# Reading a minibinder's interface with a fungal NAD(P)-binding protein

Let's begin on the target, an NAD(P)-binding protein from Leotiomycetes, or possibly one domain of it. The surface our binder covers is a patchwork of short helices and loops, where histidines and a glutamate sit among hydrophobic side chains. An 86-residue minibinder meets it with its first helix, its third helix and its C-terminal tail.

Here is the target: MASRKLILTISASLHLAGHPISSILSKQWSLAPPELSSRFENIGYQVDPTDPNTVSGLRKVIKERQWDGIIFGWCIRGHVEFTELFEKLVQVAFKELIKNRNGRVEGNEVKVMFCEGPGGLVKAVARNFPGGL

And here is the starting binder: SLSGAEKKEVAFQKRRLGASLRASLRFLRDALAKMKDGAKRAQTKDARKQVKGLLKELAKAKNLAEIQVVEDKMAVVMKPFVEYVV

In silico complex, binder last:
């Protein structure tokens, strides 16, 4: 029964490493304990710094679903060359999250999360959605 | 021969992948600066050398198929470093 919590992970992994975020997520969640992985669906948004529509694409993806959490990946946040891009992505995400507050109960707000790399993805989710939630 | 639309797409993909390969070089440089392990350092220096070679291959690419070969090679070269990327 099982509606899983819906998590969006935002990453430039294809641009930086030639590997789509979807394959990174699949690998990392396959390593998670089943009692954790059964509670979450983690979908990736592939940021392309060379695409002028990459920021508006994030807005569209956020609007399409009722997200429980958003993870900003390290490869954008951790590199100074992406400072302006990261700022725009955060602004767009917060703007859409503020718009969606009218339909949410206080205390059940979208969790904004960060990770230090692929190995931190499951840990970030676990610390923000403790057992029983 | 390539049509005008195909030439525009080739030029676009060469710019996109070129930017991607150059970003990967900077990422590997930054990773190398933090590494202490000699074997991992050697692996990273070799990966940077291979990415530089891919930039040369990309410059010679004349069509989308040749660009895709370069992109596929990038994914192979960068596979050991995916653990540092998300």
């Amino acid at each position: 029964m099982a509606s899983r919590k819906l998590i969006l992970t935002i990453s430039a992994s294809l641009h930086l490493a030639g590997h789509p975020i979807s394959s990174i997520l699949s690998k990392q969640w396959s390593l998670a304990p089943p009692e954790l992985s059964s509670r979450f669906e983690n979908i990736g948004y592939q940021v392309d710094p060379t695409d002028p529509n990459t920021v508006s694409g994030l807005r569209k993806v956020i609007k399409e679903r009722q997200w429980d959490g958003i993870i900003f990946g390290w490869c954008i946040r951790g590199h100074v060359e992406f400072t302006e891009l990261f700022e725009k992505l955060v602004q767009v995400a917060f703007k859409e999250l503020i718009k969606n507050r009218n339909g949410r109960v206080e205390g059940n707000e979208v969790k904004v999360m960060f990770c230090e790399g692929p190995g931190g993805l499951v840990k970030a989710v676990a610390r923000n959605f403790p057992g029983g939630l | 021969s390539l049509s005008g639309a195909e030439k525009k797409e080739v030029a676009f993909q060469k710019r996109r992948l070129g930017a991607s390969l150059r970003a990967s070089l900077r990422f590997l440089r930054d990773a190398l600066a933090k590494m202490k392990d000699g074997a991992k350092r050697a692996q990273t220096k070799d990966a940077r050398k291979q990415v530089k070679g891919l930039l040369k291959e990309l410059a010679k690419a004349k069509n989308l198929a040749e660009i895709q070969v370069v992109e596929d090679k990038m994914a192979v070269v960068m596979k050991p470093f995916v653990e540092y990327v998300v």

All the structures are computed models, so take every effect on binding as a prediction rather than a measurement. Replacements are always in the binder, and each mutant is compared with its parent, the best design up to that point.

## The third helix and the tail

We start with glutamate in place of Ala75, which rests against the target's His19 and hydrogen-bonds to it through the backbone. When introduced into this binder, the glutamate is predicted to impair binding. The same contacts survive, so they don't explain the loss; perhaps a charged group is costly to fit here.

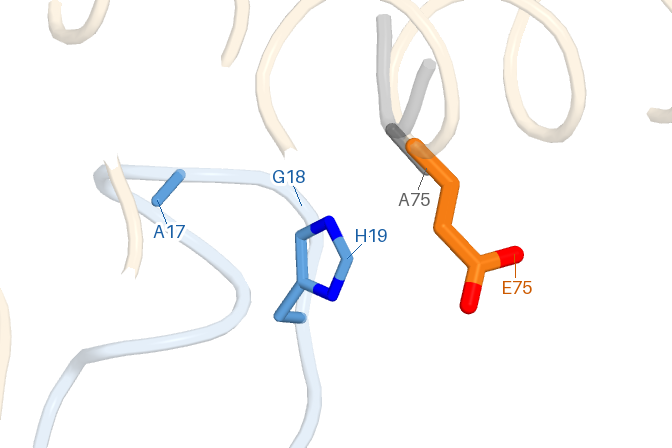
Glutamate in place of Ala75 beside the target's Ala17, Gly18 and His19, with the old side chain gray, the new one orange and target residues blue. Only one of the repeated predictions is pictured each time, with dashes for its possible hydrogen bonds; only those that persist from model to model count as bonds in the text.

Now take methionine in place of Val85 and leucine in place of Val86. The first valine touches the target's Ser13, Ala17 and Cys75; the second nestles among its Ile21, Ile24, Gly117, Pro118 and Leu121. After these replacements, the binder is predicted to bind more loosely. On the target, methionine trades Ser13 for Leu16, while leucine loses Ile24 and reaches Thr9, Leu25 and Cys115. Either may be too bulky.

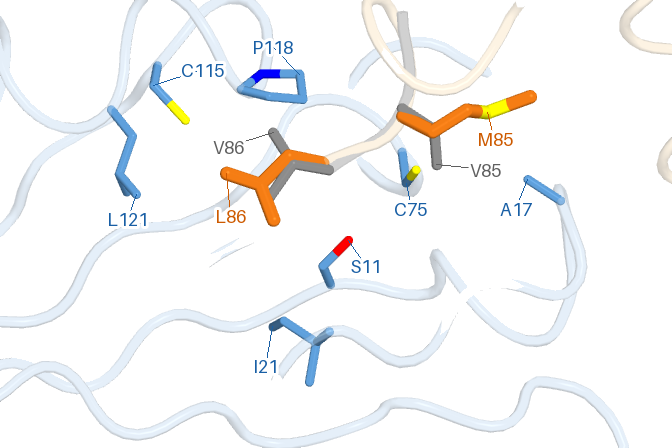
Methionine and leucine in place of Val85 and Val86, with target residues including Ala17, Ile21, Cys75 and Leu121.

## Both helices around the target's His15 and His19

Next come phenylalanine in place of Arg16, which grazes the target's Asp48 and Thr50, and leucine in place of Ala75, against its His19. Think of this pair as a large downgrade to predicted binding. The binder finds no reliable position. Lost charge or added bulk could be responsible.

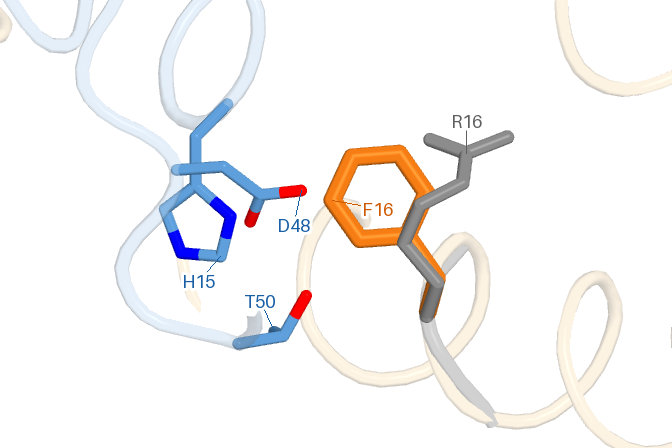
Phenylalanine in place of Arg16, overlaid on the parent's pose near the target's His15, Asp48 and Thr50.

We revisit that His19 contact with arginine in place of Ala75, adding aspartate in place of Glu83, which brushes the target's Pro118. Introduced together, they are predicted to impair binding severely, and the modeled placement becomes uncertain. Every larger residue tried at 75 belongs to a losing mutant, suggesting limited room, though only glutamate is tested alone.

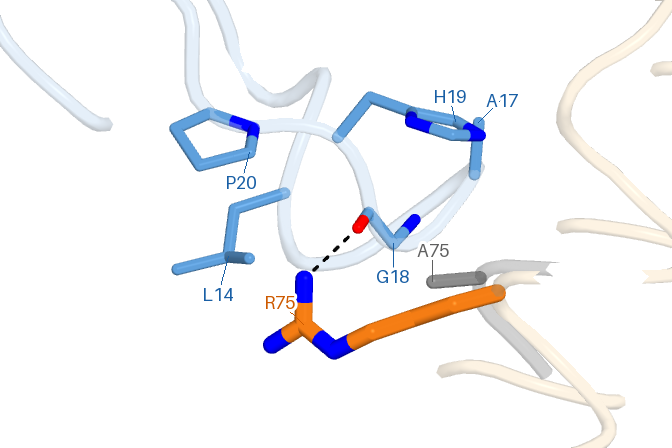
Arginine in place of Ala75, with the target's Leu14, Ala17, Gly18, His19 and Pro20.

Consider tyrosine in place of Ser20, which lies against the target's His15 and hydrogen-bonds to its backbone. After this replacement, the binder is expected to bind far more loosely. No convincing complex emerges. Both residues carry a hydroxyl, but tyrosine's ring probably cannot fit where serine approaches the backbone so closely.

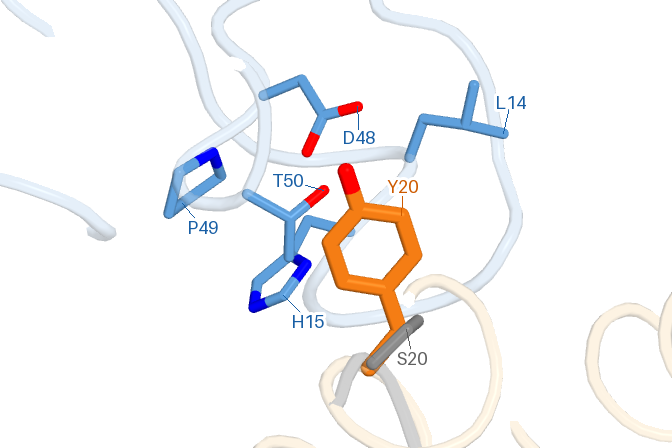
Tyrosine in place of Ser20, overlaid on the parent's pose near the target's Leu14, His15 and Thr50.

Now try phenylalanine in place of Met74, which covers the target's Ala17 and Gly18. Think of it as an upgrade to predicted binding. The ring keeps those contacts and adds the target's Leu16, while the binder's Ser20 gains a hydrogen bond to His15. A broad, rigid ring plausibly covers this hydrophobic patch better than flexible methionine. This mutant becomes the parent.

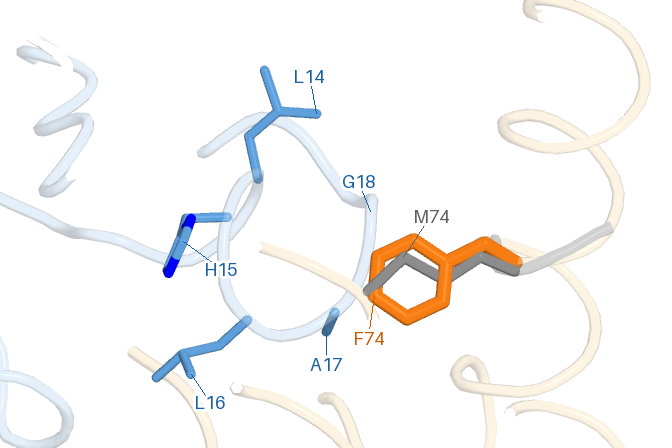
Phenylalanine in place of Met74, with the target's Leu14 through Gly18.

The next mutant has lysine in place of that Phe74, and methionine in place of Arg26, which forms a salt bridge with the target's Glu81. Introduced into this binder, the pair is expected to impair binding greatly. Its position is no longer dependable. Removing the salt bridge and putting charge on a hydrophobic patch could each hurt.

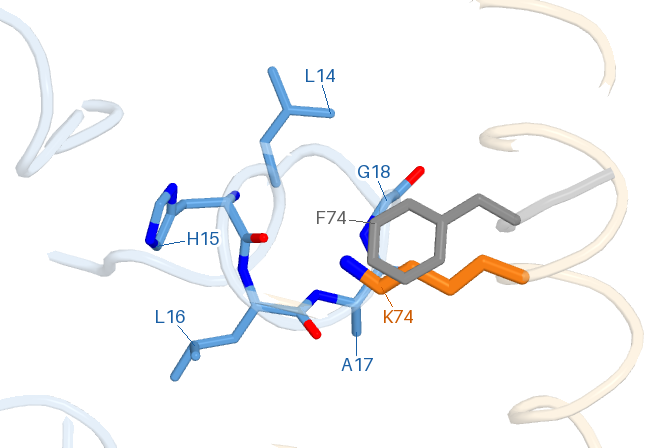
Lysine in place of Phe74, overlaid on the parent's pose beside the target's Leu16, Ala17 and Gly18.

Then we have tyrosine in place of Ala19, lightly touching the target's His15 and Thr50, and lysine in place of Glu71, just reaching its Leu14. After both changes, the binder is predicted to bind much more loosely, with no trustworthy placement. Crowding or charge reversal might be the cause; we can't separate them.

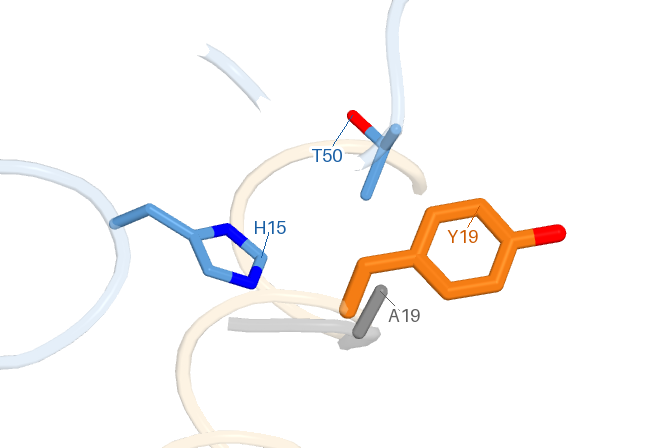
Tyrosine in place of Ala19, with the target's His15 and Thr50.

## The first helix, from the target's Asp48 to His79

Take tyrosine in place of Arg16, at the fringe of the target's Asp48 and Thr50, with asparagine in place of Phe27, which leans on its His79. Think of these as a steep downgrade to predicted binding. The model settles on no clear arrangement, perhaps because position 16 loses its charge or position 27 its hydrophobic bulk.

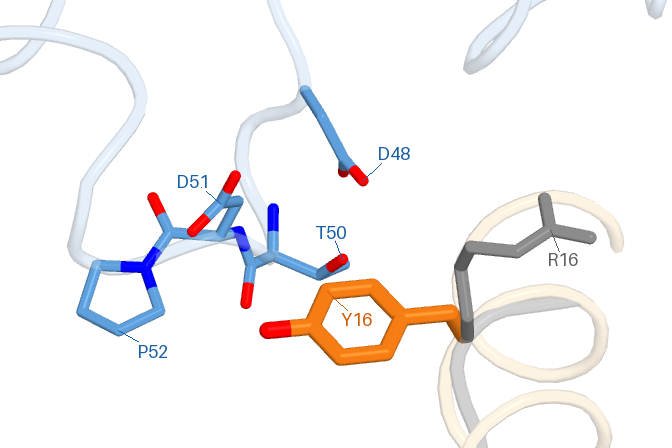
Tyrosine in place of Arg16, overlaid on the parent's pose near the target's Asp48, Thr50, Asp51 and Pro52.

What about lysine in place of that lightly engaged Arg16, on its own? Introduced here, it has essentially no predicted effect on binding. Lysine forms a salt bridge with the target's Asp48, but an exposed ion pair may add little when the positive charge is already there. We keep arginine.

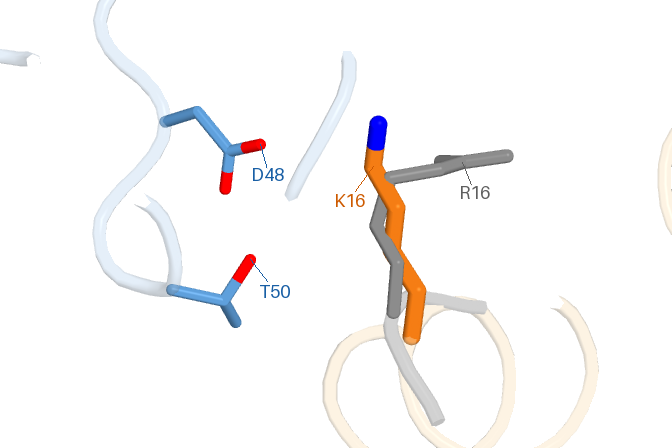
Lysine in place of Arg16, with the target's Asp48 and Thr50.

Next is leucine in place of Phe27, against the target's His79. After this replacement, the binder is expected to bind about as before. Leucine touches the target's Leu16 as well as His79, while the binder's Ser24 loses its hydrogen bond to the Leu16 backbone. The gain and loss may cancel, and phenylalanine stays.

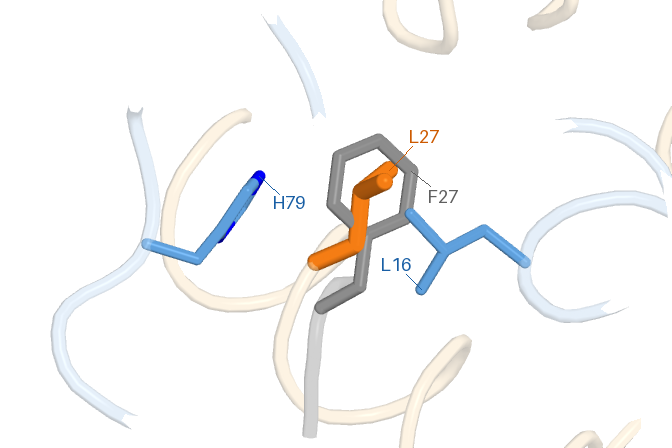
Leucine in place of Phe27, with the target's Leu16 and His79.

## The third helix, the tail and the first helix's polar contacts

Now we pair lysine in place of Phe12, which has no lasting target contact, with glutamate in place of Lys79, which lies against the target's His19. Think of the pair as an upgrade to computed binding. Lys12 stays unengaged, Glu79 adds a hydrogen bond to His19, and the binder's Val86 loses the target's Ile21. A carboxylate suits histidine, but neither replacement is tested alone. Both enter the new parent.

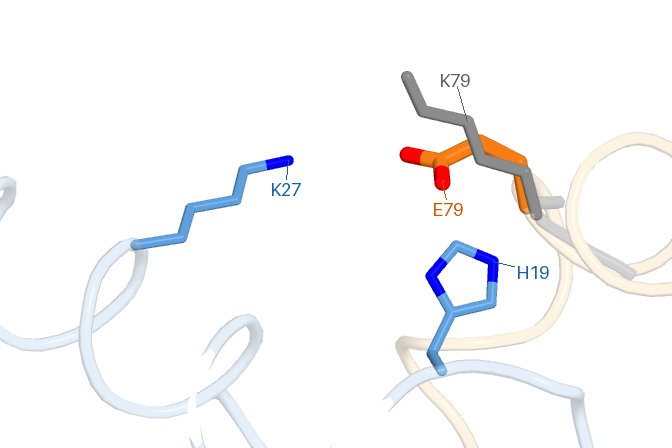
Glutamate in place of Lys79, with the target's His19 and Lys27.

Consider asparagine in place of Phe74, over the target's Leu16, Ala17 and Gly18, plus leucine in place of Val86, against its Cys115, Gly117, Pro118 and Leu121. Introduced together, they are predicted to impair binding. Asparagine only skims Ala17 and Gly18, while leucine adds the target's Ile21. The binder's Ser20 also trades a hydrogen bond to His15 for one to the Leu14 backbone. Lost hydrophobic cover is plausible, though leucine may share the blame.

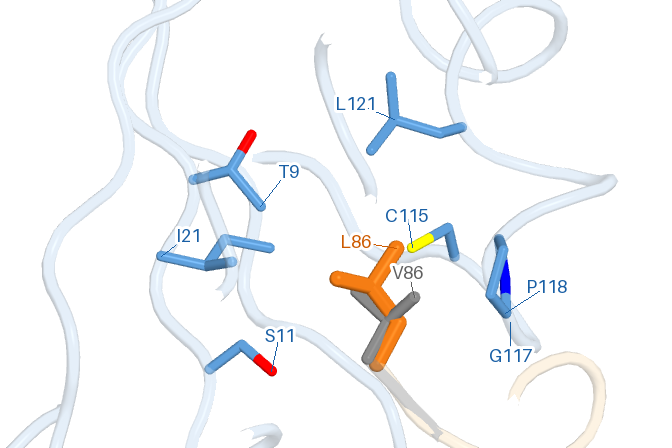
Leucine in place of Val86, with target residues including Ile21, Cys115, Pro118 and Leu121.

Back on the first helix, we try glycine in place of Arg16, which still grazes the target's Asp48 and Thr50. After this replacement, the binder is predicted to bind more loosely. Glycine makes no persistent contact. Since lysine is tolerated, positive charge may matter, and glycine may also destabilize the helix.

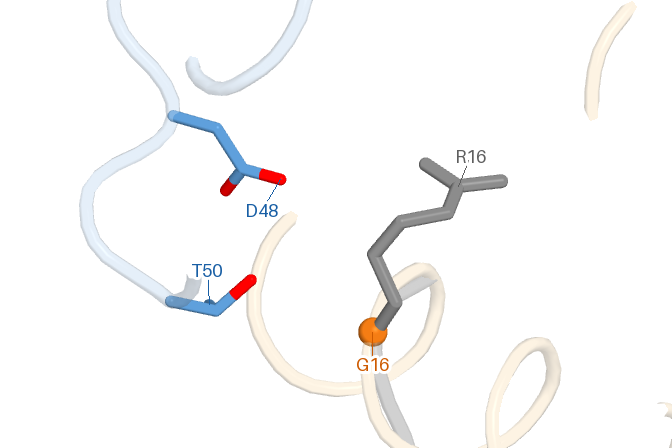
Glycine in place of Arg16, with the target's Asp48 and Thr50.

Now take alanine in place of that same Arg16, and lysine in place of Arg26, the salt-bridge partner of the target's Glu81. Think of these as a downgrade to predicted binding. Alanine just brushes the target's Thr50, and lysine touches Glu81 without the salt bridge. Weaker charge pairing at either site could account for it.

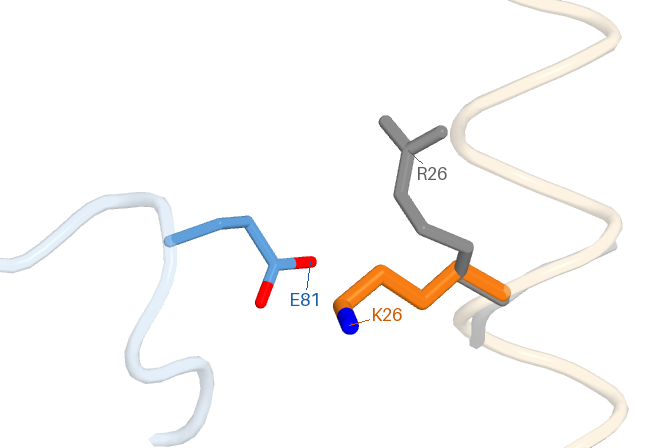
Lysine in place of Arg26, with the target's Glu81.

## The rim around the target's Trp74, and the tail

Next comes glutamate in place of Ala31, which has no regular contact with the target. When introduced, it is predicted to improve binding. Glu31 hydrogen-bonds to the target's Trp74, presumably accepting from the indole NH. The binder's Phe27 gains the target's Leu16 and Cys75, and Glu83 gains a backbone hydrogen bond with its Gly119. Meanwhile, the tail valines let go of some contacts with the target's Cys75, Gly117 and Pro118. The new bonds seem to outweigh those losses, and this becomes the parent.

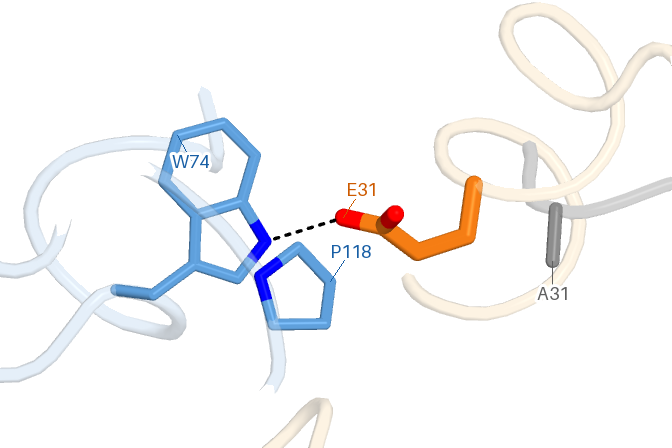
Glutamate in place of Ala31, with the target's Trp74 and Pro118.

Next door, try tyrosine in place of Asp30, which hydrogen-bonds to the target's His79. After this replacement, the binder is expected to bind more loosely. Tyrosine touches His79 without that bond, and the binder's Glu31 and Glu83 lose their bonds to the target's Trp74 and Gly119. Aspartate may help hold this whole arrangement.

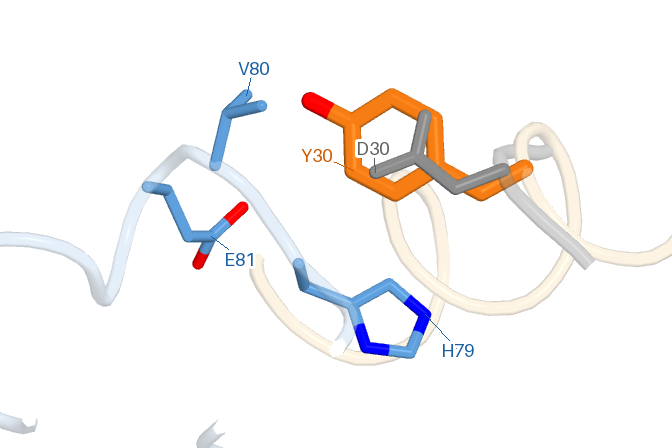
Tyrosine in place of Asp30, with the target's His79, Val80 and Glu81.

In the tail, we put isoleucine in place of Val85, which contacts the target's Ser13, Leu16 and Ala17 and bonds through its backbone to Ser11. Think of it as a downgrade to predicted binding. Isoleucine adds the target's Cys75 but loses the Ser11 bond. The binder's Glu31 loses its bond too, and Phe27 slips off Leu16 and Cys75. One extra carbon may be enough to shift the fit.

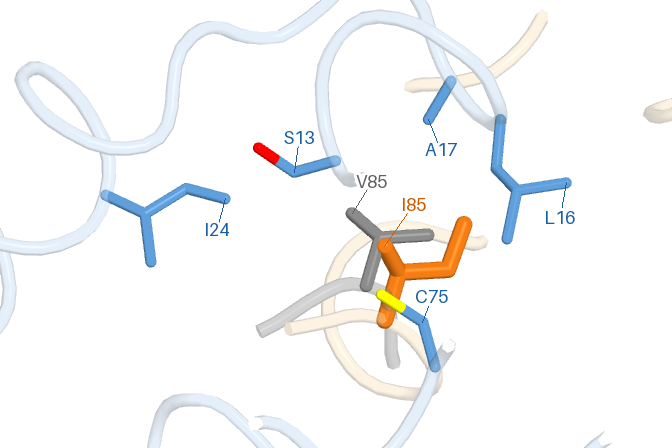
Isoleucine in place of Val85, with the target's Ser13, Leu16, Ala17, Ile24 and Cys75.

Then comes arginine in place of Glu83, which rests on the target's Gly119 with a backbone-to-backbone hydrogen bond. Introduced into this binder, arginine is expected to impair binding. It loses that bond and only grazes the target's Gly117 and Pro118, while the binder's Glu31 and Phe27 again lose contacts. The tail probably settles differently, with effects reaching the first helix.

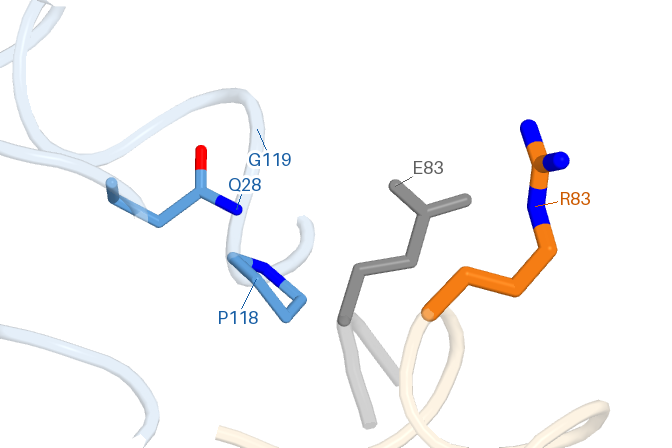
Arginine in place of Glu83, with the target's Gln28, Pro118 and Gly119.

## The whole interface

The best design carries lysine in place of Phe12, glutamate in place of Ala31, phenylalanine in place of Met74 and glutamate in place of Lys79. Its interface is modeled confidently, and its predicted binding is far better than the starting binder's.

Here is its sequence: SLSGAEKKEVAKQKRRLGASLRASLRFLRDELAKMKDGAKRAQTKDARKQVKGLLKELAKAKNLAEIQVVEDKFAVVMEPFVEYVV

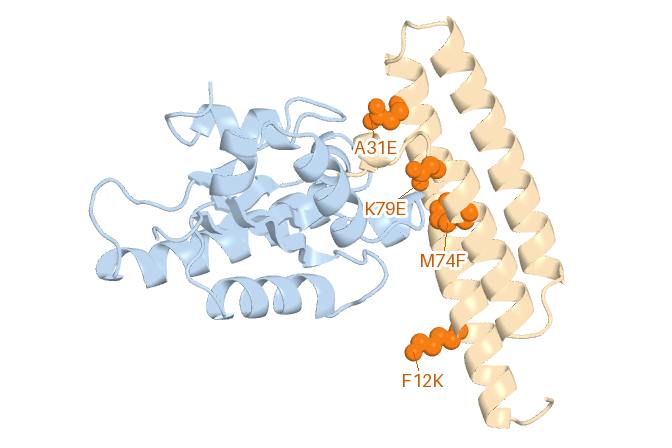
The final complex, with the target pale blue, the binder pale orange and the side chains that differ from the start as orange spheres.

So what does this target want? The predictions favor an aromatic ring at binder position 74, over the target's Leu16, Ala17 and Gly18, and a hydrophobic residue at 27, either phenylalanine or leucine. Around these, they favor acidic side chains: Asp30 for the target's His79, Glu31 for its Trp74 and, less certainly, Glu79 for its His19. Positive charge appears useful at binder position 16, with either arginine or lysine, and Arg26 supplies the salt bridge to the target's Glu81.

Where the chains come close, the models favor the binder's small Ser20 and Ala75. They also favor a tail that keeps Glu83, Val85 and Val86, whose backbone bonds to the target's Gly119, Ser11, Trp74 and Cys75. On this evidence, avoid bulk at 20, 75 and 85, glycine at 16, and replacements that gain local contact at the cost of surrounding hydrogen bonds. Be wary, too, of polar residues at 27 or 74 and leucine at 86, although those appear only alongside other replacements.